Student: The target, a bacterial RNase H type-1 domain-containing protein, presents a helix arginine to an antibody Fv. What are the sequences? I have this for the target: MTLKVFTDGGSKGNPGPSSIGIVFYLDNKIVFKHKESIGIATNNDAEYLALIKALQIINPKSQDPNKFKVPNFQDIKQIQFFSDSRLMVNQVNGLFKVKNGKIKEYILKIRVLEQEISLPIAYSHIPREENAEADKLVNLA

And this for the starting antibody: VH: QITLKESGPTLVKPTQTLTLTCTVSGFSVSIREIHWIRQPPGKALEWLGVIEYEDGAAYNAAFMSRLTITKDNSKNQVVLTMNNMDPVDTATYYCARLRPLFVETGYWGQGTLVTVSS VL: DIQMTQSPSSLSASVGDRVTITCKASQDVKFLFAWYQQKPGKAPKLLIYDNINRETGVPDRFSGSGYGTDFTFTISSLQPEDIATYFCQQYKGGIVTFGQGTKLEIK

Tutor: Those are the ones. All structures and binding effects here are model predictions, not experimental findings. Numbering is sequential along each chain. Antibody residues carry HC (heavy chain) or LC (light chain); unlabelled residues are the target's. The template is the best design so far.

Student: What does LC leucine 32 to tyrosine do?

Tutor: It scores below the template. LC Leu32 rests against Ala122, whereas the mutant has no reliable docked position. The larger ring may not fit there.

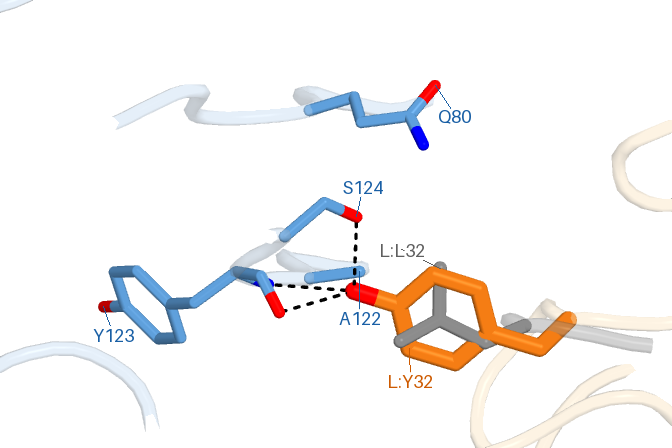
LC leucine 32 to tyrosine near Gln80 and Ala122, with the old side chain gray, the new one orange and the target blue. Here and below, any dashes link polar atoms that lie close in one sampled model; some don't hold up in repeat predictions, and the text doesn't count them.

Student: And HC glutamate 52 to aspartate?

Tutor: Computed binding is about the same, so the template stays. Both acids form a salt bridge with the helix arginine, Arg86, despite their different lengths.

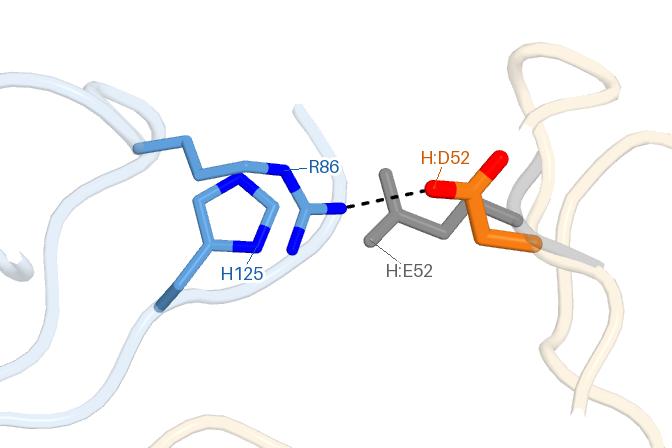
HC glutamate 52 to aspartate beside Arg86 and His125.

Student: LC glycine 93 to arginine?

Tutor: It scores level and is not kept. Glycine grazes Asn90 and Leu95; arginine packs against Leu95, but LC Lys92 loses its packing and hydrogen bond with target Asn93. Gain and loss may cancel.

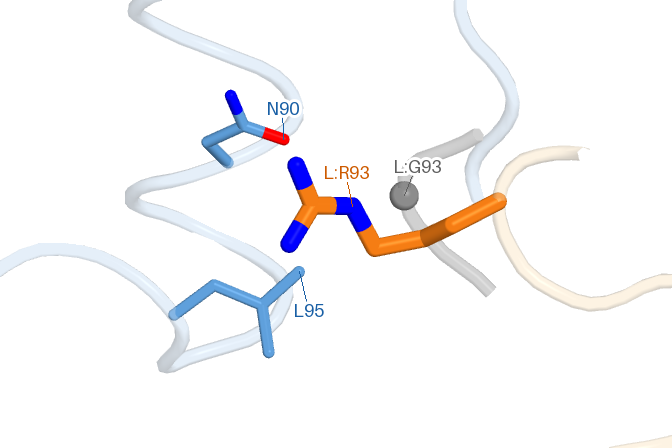
LC glycine 93 to arginine near Asn90 and Leu95.

Student: What about HC glutamate 52 to arginine?

Tutor: This mutant outperforms the template in silico and replaces it. The old salt bridge gives way to packing against Arg86, despite the like charges. Meanwhile HC Glu33 and HC Asp55 gain salt bridges to Arg86, which plausibly outweigh the repulsion.

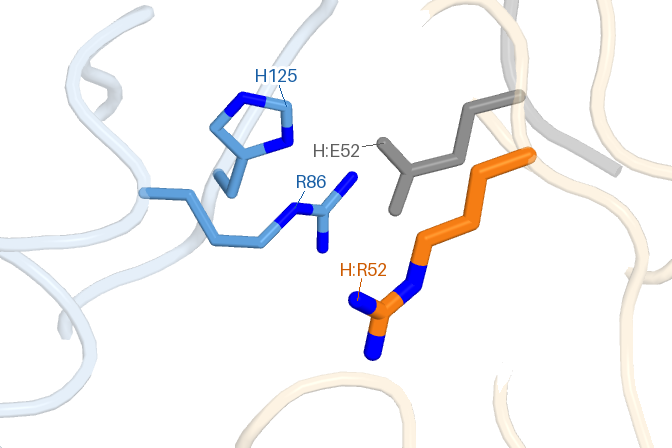
HC glutamate 52 to arginine beside Arg86 and His125.

Student: HC tyrosine 53 to tryptophan?

Tutor: The score hardly moves, so tyrosine stays. The larger ring extends contact from Pro127 to His125 and Ile126, and LC Asn53 gains a hydrogen bond to Thr2. At Arg86, HC Glu54 replaces HC Glu33 as a salt-bridge partner. More contact need not mean a better score.

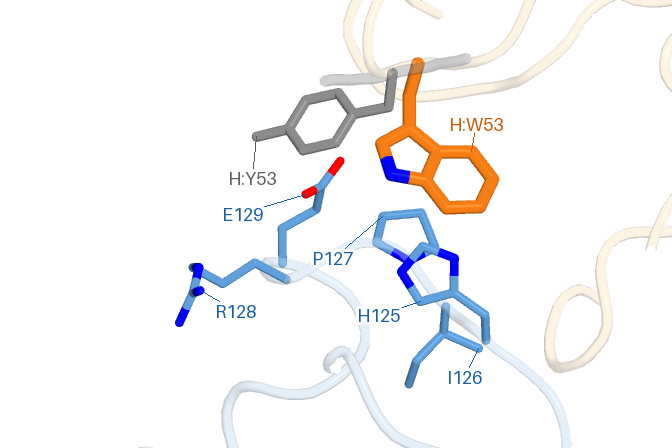
HC tyrosine 53 to tryptophan along His125 to Glu129.

Student: Suppose we combine HC isoleucine 34 to valine, HC arginine 52 to aspartate and HC tyrosine 53 to tryptophan?

Tutor: Computed binding goes up, and all three enter the template. HC Asp52 replaces a like-charge pairing with a salt bridge to Arg86, joined by HC Glu54, while HC Glu33 and HC Asp55 lose theirs. HC Trp53 again covers His125 to Pro127; HC position 34 has no stable contact either way. No single mutation can take the credit.

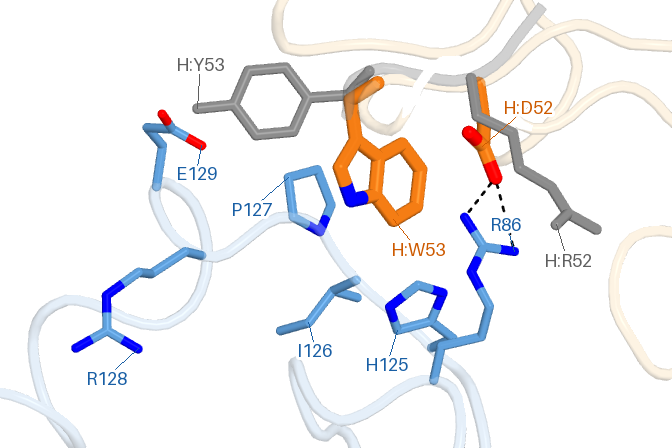
HC tyrosine 53 to tryptophan and HC arginine 52 to aspartate, with Arg86 and His125 to Glu129.

Student: HC arginine 32 to glutamate with LC glycine 93 to asparagine?

Tutor: The pair ties with the template and is dropped. HC position 32 trades its salt bridge with Glu130 for a like-charge encounter, but HC Arg99 takes over the bridge and LC Asn93 settles against Leu95, perhaps compensating.

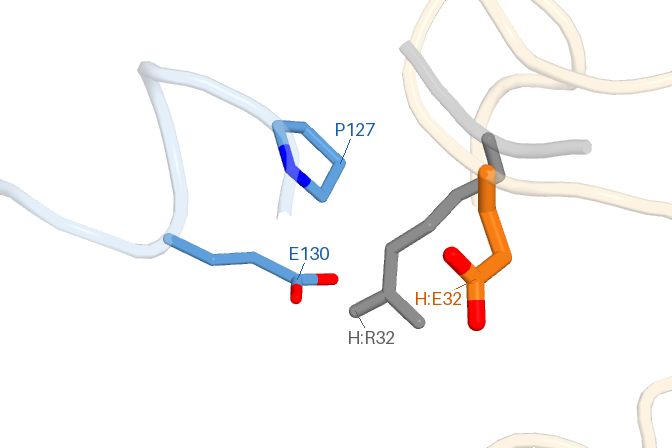
HC arginine 32 to glutamate near Pro127 and Glu130.

Student: HC arginine 99 to tyrosine?

Tutor: Predicted binding is essentially unchanged, as is the template. The arginine only brushes Ser124 and His125, so little seems lost when tyrosine makes no lasting contact. Elsewhere, LC Lys30 meets Ala122 and LC Tyr67 hydrogen-bonds to the Ile121 backbone.

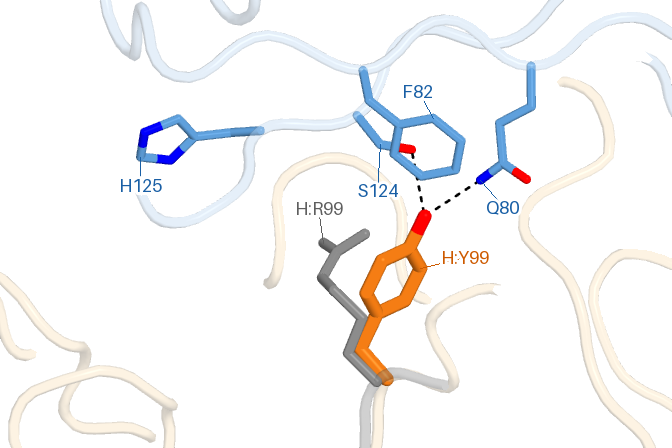
HC arginine 99 to tyrosine near Ser124 and His125.

Student: How about HC arginine 99 to asparagine, HC phenylalanine 102 to tryptophan and LC asparagine 53 to tyrosine?

Tutor: That mutant is inferior by the score. HC Phe102 lies against Lys4, Phe6, Tyr25 and Asn28, and tryptophan holds none of these contacts. HC Asn99 is also disengaged, although LC Tyr53 gains packing and hydrogen bonds at Thr2. Losing the phenylalanine's patch is a likely cause, but it is not isolated.

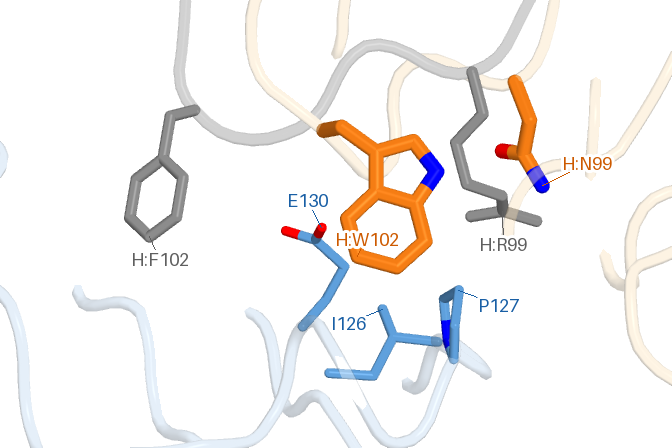
HC phenylalanine 102 to tryptophan and HC arginine 99 to asparagine near Ile126, Pro127 and Glu130, with the old binder laid onto the new pose.

Student: LC phenylalanine 31 to glycine, LC aspartate 50 to serine and LC isoleucine 52 to valine?

Tutor: Computed binding falls sharply, with no dependable pose. In the template, LC Phe31 spans Gln78 to Gln80 and Pro120 to Ala122, LC Asp50 hydrogen-bonds to the Gln78 backbone, and LC Ile52 touches Lys77 and Gln78. Shrinking all three probably removes too much support.

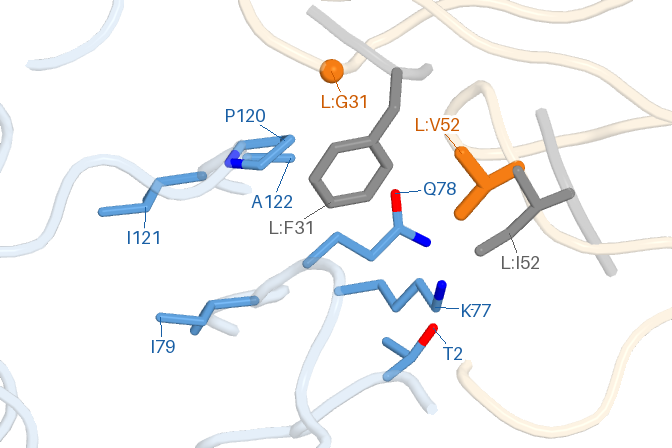
LC phenylalanine 31 to glycine and LC isoleucine 52 to valine near Lys77 to Ile79 and Pro120 to Ala122.

Student: HC isoleucine 31 to methionine, HC aspartate 52 to threonine and LC leucine 32 to tyrosine?

Tutor: It scores far below the template and cannot be placed with confidence. The original residues contact Glu129, Arg86 and Ala122, respectively. Threonine cannot form the salt bridge, and LC Tyr32 is already unfavorable alone, but each mutation's share is unknown.

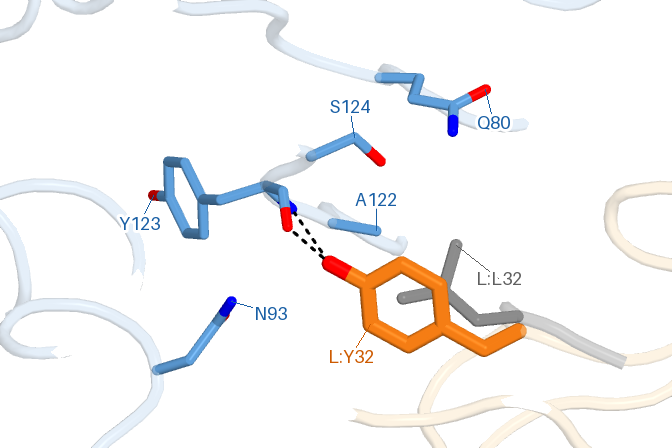
LC leucine 32 to tyrosine near Gln80 and Ala122 to Ser124.

Student: LC asparagine 53 to aspartate?

Tutor: This is predicted to strengthen binding and joins the template. A glancing contact with Thr2 becomes a hydrogen bond, plausibly because a carboxylate is a stronger acceptor than an amide of similar size.

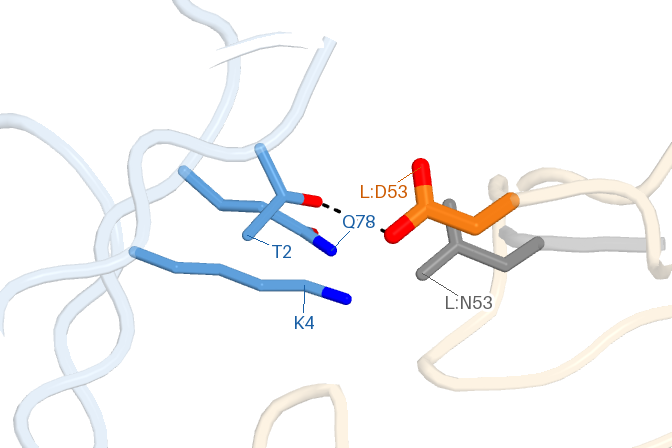
LC asparagine 53 to aspartate near Thr2, Lys4 and Gln78.

Student: LC phenylalanine 31 to tyrosine?

Tutor: It underperforms badly in silico, leaving no trustworthy pose. The phenyl ring nestles between the Gln78 and Pro120 segments, where an added hydroxyl may lack room or a hydrogen-bond partner.

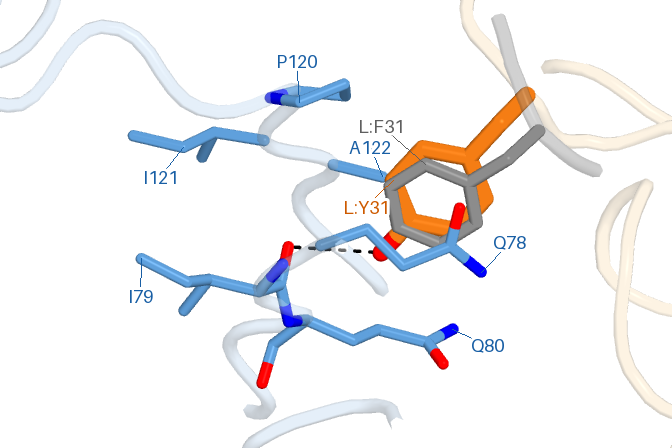
LC phenylalanine 31 to tyrosine with Gln78 to Gln80 and Pro120 to Ala122.

Student: HC glycine 56 to valine plus HC leucine 101 to methionine?

Tutor: The mutant is superior by the score and becomes the template. Valine adds packing against Arg86 that glycine lacks. HC Leu101 touches Glu130, whereas flexible methionine reaches Phe82, Ser124 and Ile126. Either mutation, or both, could be responsible.

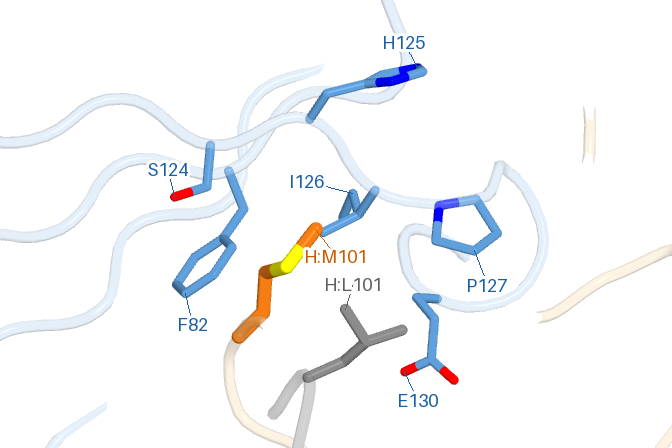
HC leucine 101 to methionine near Phe82, Ser124, Ile126 and Glu130.

Student: HC isoleucine 31 to valine with HC glutamate 54 to leucine?

Tutor: Together they are predicted to weaken binding greatly. Valine keeps the Glu129 contact, but leucine forfeits the Arg86 salt bridge, and HC Val56 loses its packing there too. A new hydrogen bond from HC Arg99 to the His125 backbone does not rescue it. Disruption around Arg86 seems the likelier cause.

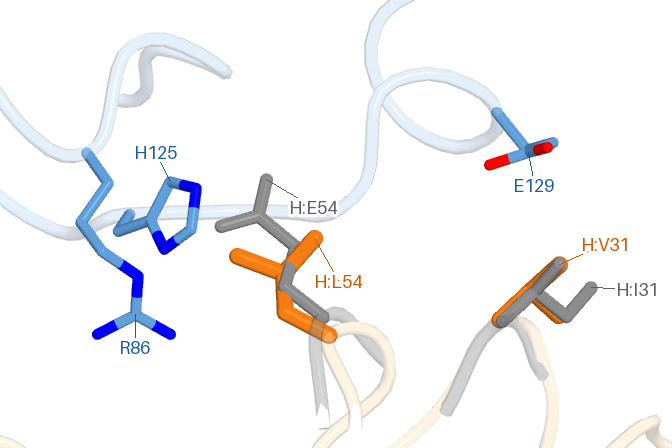
HC isoleucine 31 to valine and HC glutamate 54 to leucine, with Arg86, His125 and Glu129.

Student: LC phenylalanine 33 to leucine?

Tutor: It scores much like the template, which stays. Neither side chain consistently reaches the target.

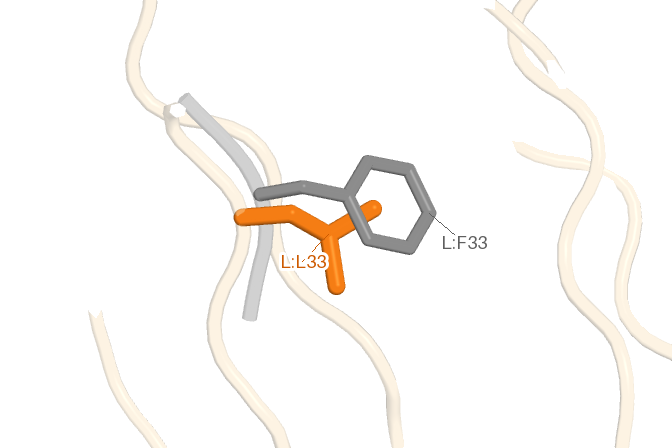
LC phenylalanine 33 to leucine, with no target residue close enough to draw.

Student: HC alanine 57 to isoleucine and HC alanine 58 to asparagine?

Tutor: This mutant scores above the template and is kept. Neither position holds a target contact before or after, and HC Met101 loses Phe82, so the contacts do not explain the gain.

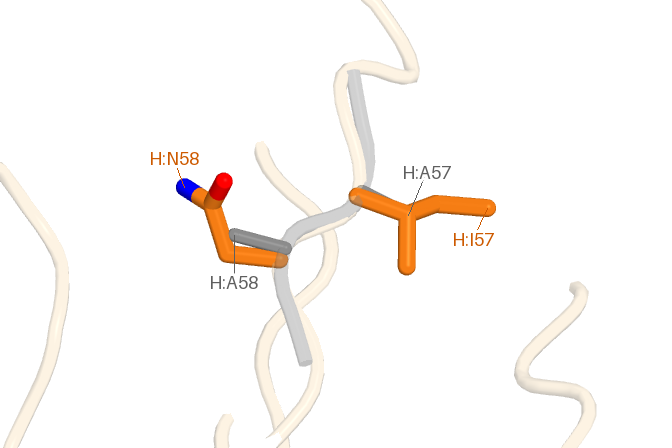
HC alanine 57 to isoleucine and HC alanine 58 to asparagine, with no target residue close enough to draw.

Student: Which design is best overall?

Tutor: That last one, which scores far above the start and has a confidently predicted interface. It carries forward HC Val34, Asp52, Trp53, Val56, Ile57, Asn58 and Met101, plus LC Asp53. Its sequence is: VH: QITLKESGPTLVKPTQTLTLTCTVSGFSVSIREVHWIRQPPGKALEWLGVIDWEDVINYNAAFMSRLTITKDNSKNQVVLTMNNMDPVDTATYYCARLRPMFVETGYWGQGTLVTVSS VL: DIQMTQSPSSLSASVGDRVTITCKASQDVKFLFAWYQQKPGKAPKLLIYDNIDRETGVPDRFSGSGYGTDFTFTISSLQPEDIATYFCQQYKGGIVTFGQGTKLEIK

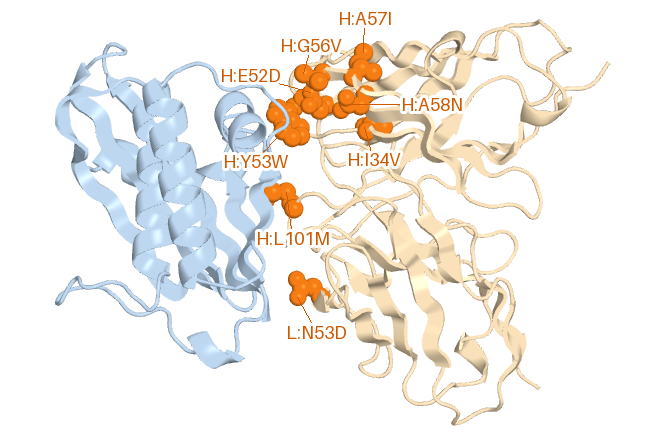
The final complex, with the target pale blue, the binder pale orange and side chains that differ from the start as orange spheres.

Student: So what does this target want from a binder?

Tutor: The predictions favor acids around Arg86, here HC Asp52 and HC Glu54, with HC Val56 packing alongside. Arginine also works at HC position 52 when neighboring acids supply the bridges. They favor phenylalanine at LC position 31, leucine at LC position 32 against Ala122, and aspartate at LC position 53 for Thr2. The best design also sets HC Phe102 against Phe6 and Tyr25, HC Trp53 along His125 to Pro127 and HC Met101 against Ile126, while LC Asp50 and LC Ile52 hold Gln78.

They disfavor tyrosine at LC position 31 or 32. Less certainly, since these mutations come in groups, they argue against shrinking the LC residues around Gln78, enlarging HC Phe102, or replacing the acids facing Arg86 with neutral side chains.